User: A histidine sits on a helix of my target, a LuxR C-terminal-related transcriptional regulator from Collinsella, among aliphatic and charged neighbours. What does an antibody Fv need to bind there?
Target: MNDQSFKNVPNDYKLSNREAEVLRLVVLGKSNQEIADELFLAVDTVKTHIHNILVKTEQQNRTTLILHFWKR
Starting Fv: VH: EVQLVESGGGLVQPGGSLRLSCAASGFTYSSYSIHWVRQAPGKGLEWVASINLVTGRTSYADSVKGRFTISADTSKNTAYLQMNSLRAEDTAVYYCARYDLTELVDDDDFTRVPFAYWGQGTLVTVSS VL: DIQMTQSPSSLSASVGDRVTITCRASQSIYDALAWYQQKPGKAPKLLIYSASRLQSGVPSRFSGSRSGTDFTLTISSLQPEDFATYYCQQDYNNIITFGQGTKVEIK

In silico complex, binder last:
Amino acid sequence: MNDQSFKNVPNDYKLSNREAEVLRLVVLGKSNQEIADELFLAVDTVKTHIHNILVKTEQQNRTTLILHFWKR
Amino acid sequence: EVQLVESGGGLVQPGGSLRLSCAASGFTYSSYSIHWVRQAPGKGLEWVASINLVTGRTSYADSVKGRFTISADTSKNTAYLQMNSLRAEDTAVYYCARYDLTELVDDDDFTRVPFAYWGQGTLVTVSS
Amino acid sequence: DIQMTQSPSSLSASVGDRVTITCRASQSIYDALAWYQQKPGKAPKLLIYSASRLQSGVPSRFSGSRSGTDFTLTISSLQPEDFATYYCQQDYNNIITFGQGTKVEIK
Repeated sequence: MNDQSFKNVPNDYKLSNREAEVLRLVVLGKSNQEIADELFLAVDTVKTHIHNILVKTEQQNRTTLILHFWKR
Repeated sequence: EVQLVESGGGLVQPGGSLRLSCAASGFTYSSYSIHWVRQAPGKGLEWVASINLVTGRTSYADSVKGRFTISADTSKNTAYLQMNSLRAEDTAVYYCARYDLTELVDDDDFTRVPFAYWGQGTLVTVSS
Repeated sequence: DIQMTQSPSSLSASVGDRVTITCRASQSIYDALAWYQQKPGKAPKLLIYSASRLQSGVPSRFSGSRSGTDFTLTISSLQPEDFATYYCQQDYNNIITFGQGTKVEIK
């Protein structure tokens, strides 16, 4: 997947900039701790972002989130 | 405790309309959707419609598209099903059910928990 | 739409029997499957979600499993209170589909 495929995702799902960044790293297969380390966030903050992403994008879980957005 | 209470069922002629209500109480967490599931007498469960209470997005079964409209008033924790152009095959007990959009499992994963909470059902009879 | 084919449509069994009910999805739904129990005159009760996760308060004799698009509900030792109709339900694509149900009767 390339960064071009994520240009319109924040607008399509009303994701915050931080949520979009977290989503990109989830799709790249990063763990919550890896995302927290990369973005300088607490792990619980990353979990909150993932919660909001799943609700906004209407995805079941981490696996379906990856599968849905990998093809974009 | 989470409770769901349906109301608005009754007898109506073909072509008529009814509005069902689903009042939720006992929980203020807003990351869920409300669904309507119906069951014709002696038959199985059929999903009808949903509304995501966070995003406002709706979905409908093909059998009711264009005739039924789901809506919500989040200030009252209530969802509505407006049923128009009713047909005999719409005769059923209508349940509202709560669908939890995220549940933390295994410490750091989220999953959906479908229909853990249901109302008692309200009967809609469409008959001339 | 994704179709769920549930089998058998009914069965009779004795207390203590191992009972198996299956659902087949018309396409891959991963683990997006739930099982419900419904007794006459009552709303359905969630037993299993995410294919194999036991809902809180449900006895451990109930279990769920998946092999590809085939899903199984197992009651390891049937009890008199397990007389009911059982439904599978998929929710992979935000469109909900139920199986047609399996009526379990106690001999």

Expert: We can take it trial by trial, comparing each with the working design, the best so far. All structures and effects here come from computation, and none from experiment. H: and L: mark the heavy and light chains, numbered sequentially along each, and target residues have no prefix. The starting Fv has no reliably predicted position on the target.

User: Is H:Y29H, in CDR-H1, expected to enhance or reduce affinity?

Expert: Neither. Trading the phenol for a smaller imidazole leaves the pose uncertain, so the starting Fv stays as the working design.

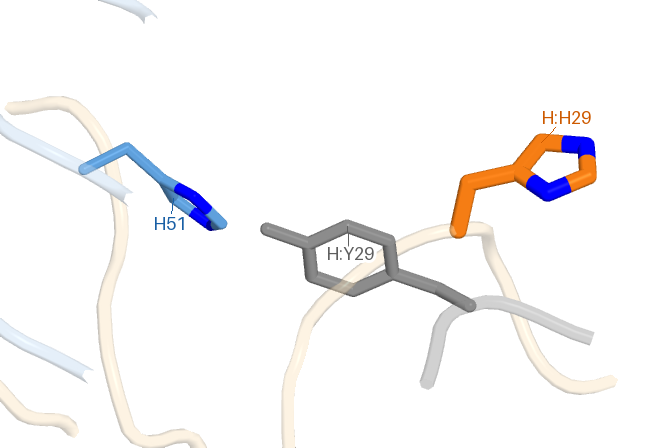
H:Y29H near target His51, with the old side chain gray, the new one orange and target residues blue. These views use one predicted model apiece and draw its polar contacts as dashes; the discussion ignores those that don't recur across predictions.

User: Would L:N94S, in CDR-L3, be expected to raise or lower binding?

Expert: It is predicted to lower it. Serine is polar like asparagine but shorter, though without a settled pose no lost contact can be named.

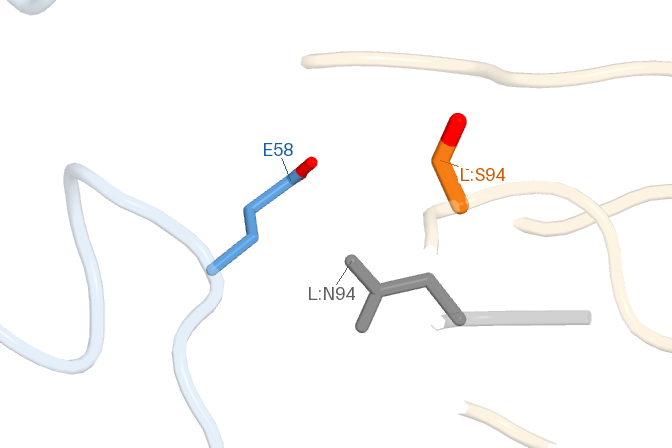
L:N94S near target Glu58.

User: Are H:R57S and H:D108G together predicted to bring stronger binding?

Expert: No, predicted binding weakens. CDR-H2 loses a positive charge and CDR-H3 a negative one. The pose remains unresolved, and neither substitution can be singled out.

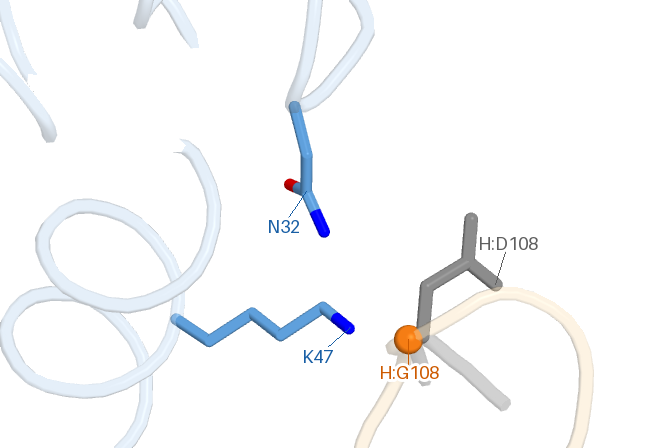
H:D108G near target Asn32 and Lys47.

User: Is H:F110N with L:D91Y expected to enhance or reduce affinity?

Expert: Expected to reduce it. CDR-H3 gives up an aromatic ring while CDR-L3 gains one in place of an acid, and there are no dependable contacts to explain the drop.

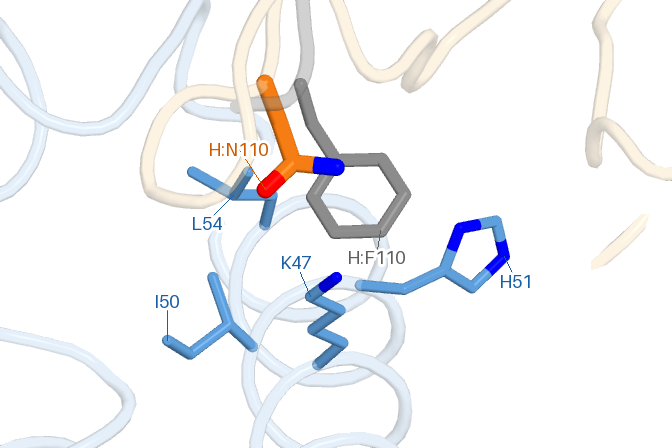
H:F110N near target Lys47, Ile50, His51 and Leu54.

User: Would H:F110N alone be expected to raise or lower binding?

Expert: It would likely leave predicted binding unchanged, with the pose still uncertain. That suggests the previous loss comes from L:D91Y or from the combination.

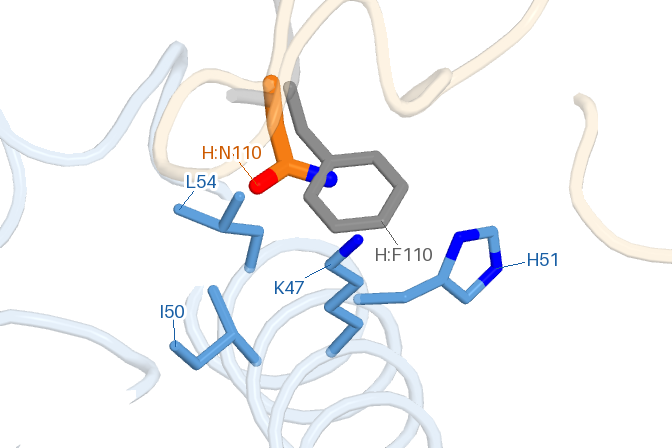
H:F110N alone, near target Lys47, Ile50, His51 and Leu54.

User: Does H:D107Q, in CDR-H3, strengthen predicted binding?

Expert: No, predicted binding about matches the working design. Replacing the acid with a neutral amide does nothing to settle the pose.

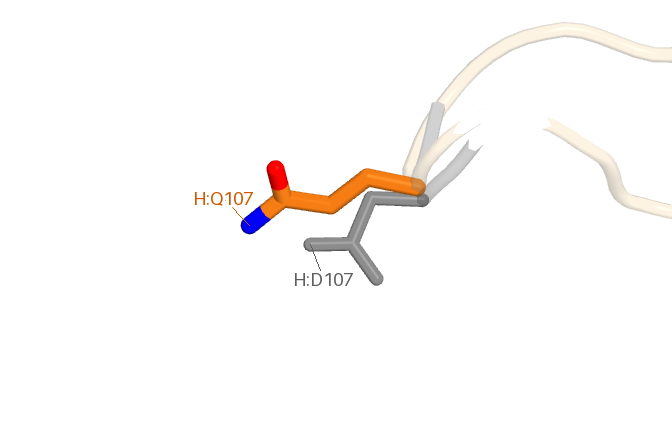
H:D107Q, with no target residue close enough to draw.

User: What effect on affinity is expected from H:D107I with H:T111K?

Expert: A reduction. The pair makes CDR-H3 less negative and adds a branched hydrophobic group, but with no trustworthy pose the cause is unclear.

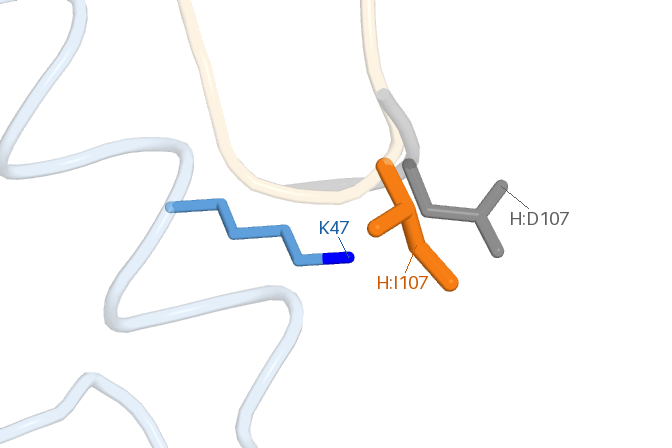
H:D107I near target Lys47.

User: Would H:F110P be expected to raise or lower binding?

Expert: It is expected to lower it. No contacts can be assigned, but since asparagine is tolerated here, the trouble may be proline's constraint on the backbone more than the missing aromatic ring.

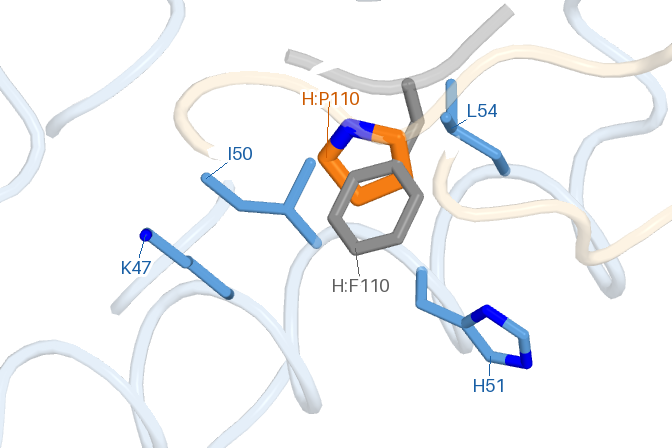
H:F110P near target Lys47, Ile50, His51 and Leu54.

User: Is H:F110Y predicted to give stronger binding?

Expert: No, predicted binding is about level. Adding a hydroxyl to the ring leaves the Fv's placement in doubt.

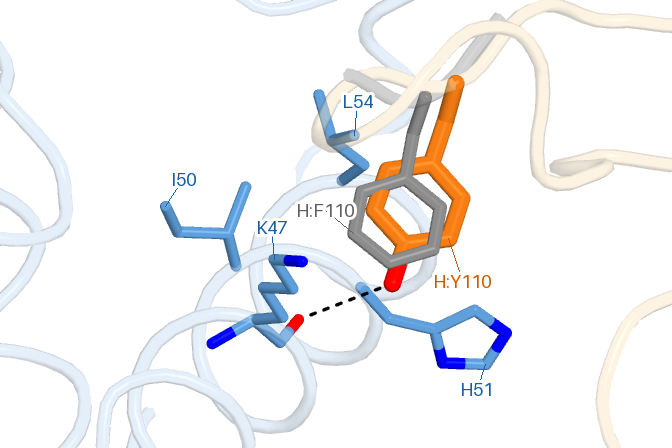
H:F110Y near target Lys47, Ile50, His51 and Leu54.

User: Is H:V54L, in CDR-H2, expected to enhance or reduce affinity?

Expert: Neither. The slightly longer aliphatic side chain yields no firm pose, and the working design is still the starting Fv.

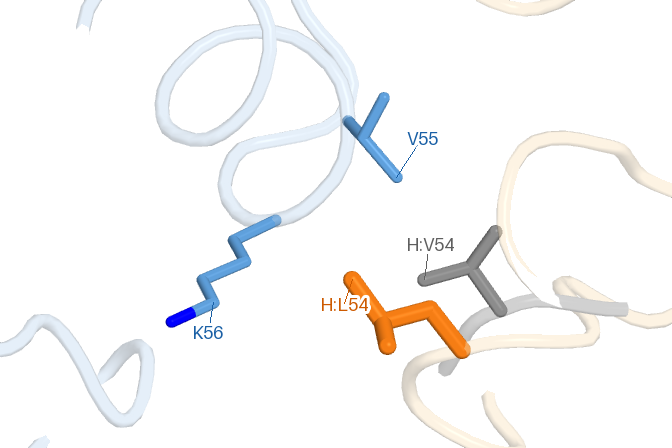
H:V54L near target Val55 and Lys56.

User: Would H:D109E, in CDR-H3, be expected to raise or lower binding?

Expert: It is predicted to raise it, and it enters the working design. A credible pose now appears, with H:Glu109 just brushing target Arg62. Glutamate carries the same charge a little farther out, which may suit that basic neighbour, but so faint a contact hardly explains the gain.

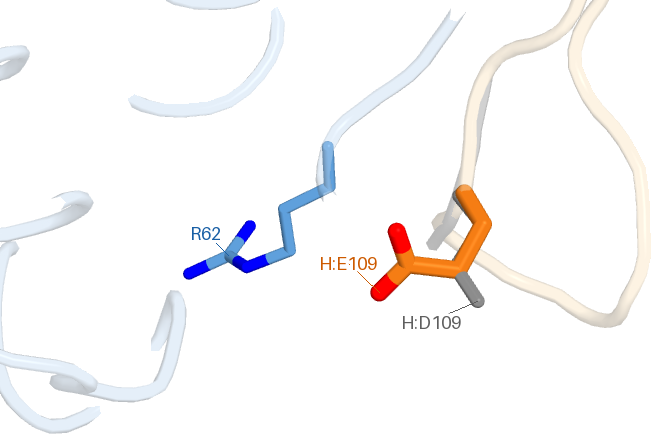
H:D109E near target Arg62.

User: Do H:E103F and H:F110W together strengthen predicted binding?

Expert: Yes, stronger binding is predicted, and both are kept. H:Phe110 lies against Lys47, Ile50, His51 and Leu54 on the target helix. Tryptophan keeps the packing on the last three and hydrogen-bonds to the Lys47 backbone, plausibly through its indole NH. Position H:103 has no lasting target contact before or after, though this trial cannot divide the credit.

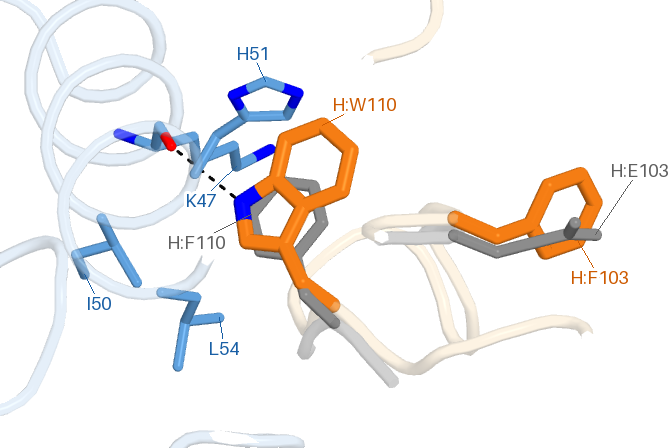
H:F110W and H:E103F, with target Lys47, Ile50, His51 and Leu54.

User: Is H:W110Y expected to enhance or reduce affinity?

Expert: Expected to reduce it, so tryptophan stays. Tyrosine rests on Lys47, His51 and Leu54 but loses Ile50 and the backbone hydrogen bond. The indole's breadth and well-placed donor therefore seem to matter beyond simply being aromatic.

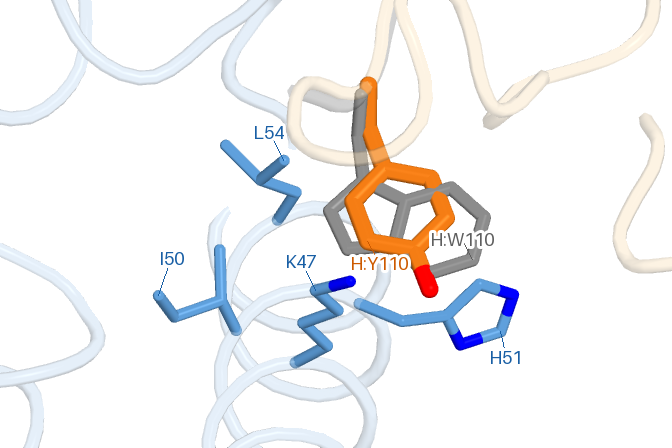
H:W110Y with target Lys47, Ile50, His51 and Leu54.

User: Would L:N94K be expected to raise or lower binding?

Expert: It is predicted to lower it, and by a lot. L:Asn94 hydrogen-bonds to the backbone of target Glu58, and with lysine the whole pose becomes unreliable. A positive charge near glutamate sounds attractive, but serine's earlier loss also suggests that this position needs the amide's particular reach and geometry.

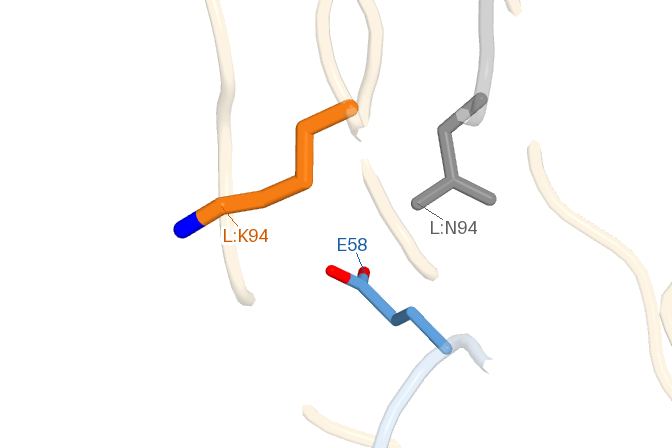
L:N94K near target Glu58.

User: Is H:S31G with L:N94Y predicted to bring stronger binding?

Expert: No, predicted binding weakens sharply. H:Ser31 in CDR-H1 touches target Val55 and L:Asn94 bonds to the Glu58 backbone, but the variant has no dependable pose. Losing the asparagine is a reasonable suspect given the other trials there, though glycine may contribute.

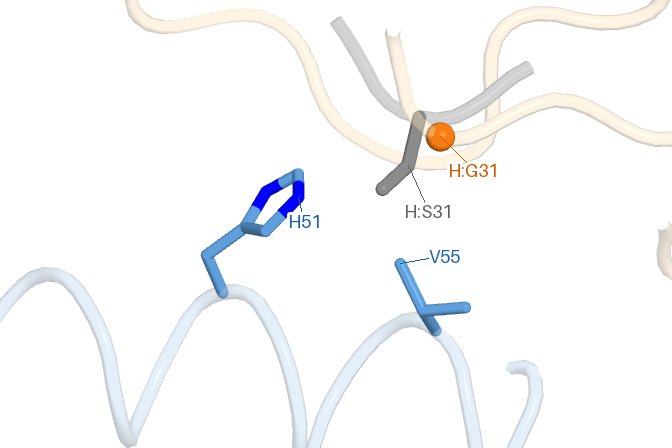
H:S31G near target His51 and Val55.

User: Is H:T111V, in CDR-H3, expected to enhance or reduce affinity?

Expert: Expected to enhance it, and it joins the working design. Threonine and valine both only graze target Gln60, while H:Asp107 gains a salt bridge to Lys47. Swapping a hydroxyl for a methyl may act indirectly, by altering how the loop sits.

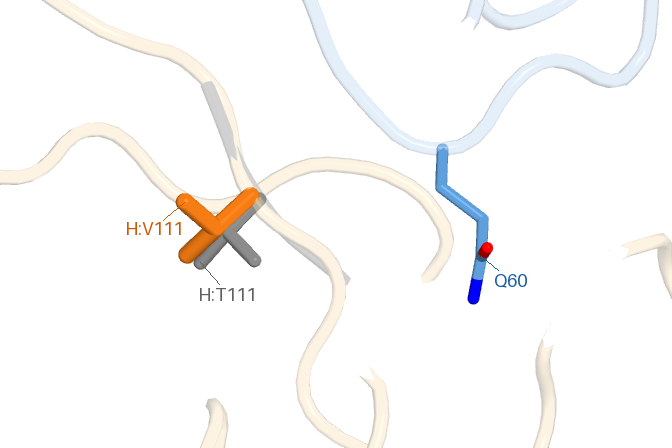
H:T111V near target Gln60.

User: Would H:L101Y, also in CDR-H3, be expected to raise or lower binding?

Expert: It is expected to raise it substantially, and it is carried forward. Leucine has no persistent target contact. Tyrosine packs against His51, Leu54 and Val55 and hydrogen-bonds to the backbones of Leu54 and Gln59. A ring tipped with a hydroxyl seems well suited to a hydrophobic helix surface that ends in exposed backbone.

The pose also shifts. H:Asn52 gains a hydrogen bond to the Val55 backbone, H:Val54 meets Lys56, and the H:Thr55 backbone bonds to Lys14. In exchange, H:Thr55 and H:Arg57 let go of Glu58, and H:Thr102 loses its hydrogen bond to His51. The gain probably reflects this rearrangement as well as the ring itself.

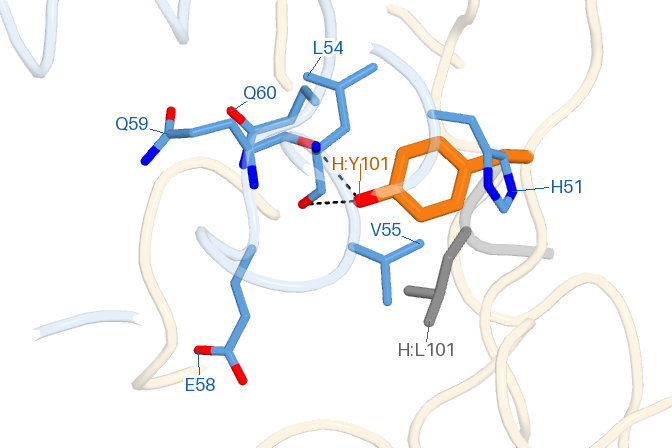
H:L101Y with target His51, Leu54, Val55, Glu58, Gln59 and Gln60.

User: Does H:S31K strengthen predicted binding?

Expert: No, predicted binding is about the same, so serine stays. In the shifted pose it makes no consistent target contact, and lysine merely skims target His51, Asn52 and Val55, apparently too lightly to matter.

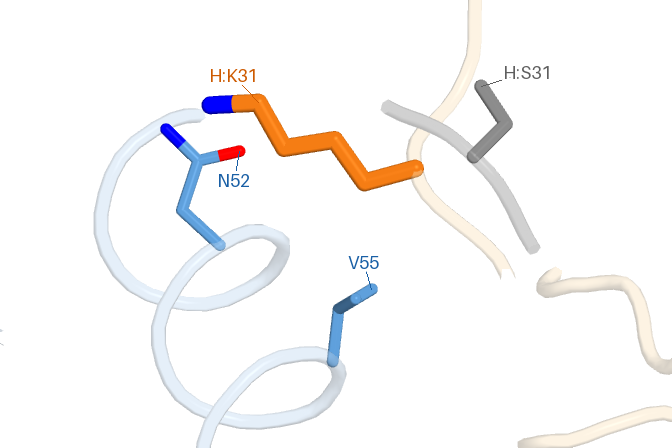
H:S31K near target Asn52 and Val55.

User: Which design is best overall?

Expert: The one carrying H:L101Y, H:E103F, H:D109E, H:F110W and H:T111V, all in CDR-H3. It is predicted to bind far better than the starting Fv, with a confidently modelled interface.
Final Fv: VH: EVQLVESGGGLVQPGGSLRLSCAASGFTYSSYSIHWVRQAPGKGLEWVASINLVTGRTSYADSVKGRFTISADTSKNTAYLQMNSLRAEDTAVYYCARYDYTFLVDDDEWVRVPFAYWGQGTLVTVSS VL: DIQMTQSPSSLSASVGDRVTITCRASQSIYDALAWYQQKPGKAPKLLIYSASRLQSGVPSRFSGSRSGTDFTLTISSLQPEDFATYYCQQDYNNIITFGQGTKVEIK

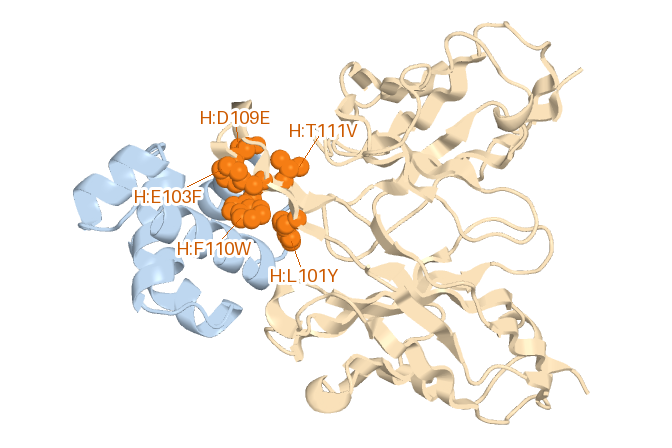
The final complex, with the target pale blue, the binder pale orange and side chains that differ from the start as orange spheres.

User: So what does this target want from a binder?

Expert: The predictions favor large aromatics that can also hydrogen-bond to backbone, set against the helix around His51. H:Trp110 covers Ile50, His51 and Leu54 and bonds to Lys47, while H:Tyr101 covers His51, Leu54 and Val55 and reaches the following loop. Beside them, H:Phe103 packs against Lys47, and the acid of H:Asp108 pairs with that lysine and bonds to Asn32.

The target loop from Glu58 to Gln60 takes polar partners. L:Asn94 and H:Asn52 hydrogen-bond to Glu58, H:Arg112 engages the backbones of Glu58 and Gln60, and the backbones of L:Asp91 and L:Tyr92 bond to Gln60. At the edges, H:Val54 and H:Thr55 meet Lys56, H:Arg57 reaches Asp12 and Tyr13, and L:Tyr30 rests on Leu67, though these contacts are less well tested.

Glutamate at H:109 and valine at H:111 are also favored, for reasons their own contacts leave open. The predictions argue against proline at H:110, against shrinking that tryptophan to tyrosine, and above all against replacing L:Asn94, since every variant lacking it fares worse.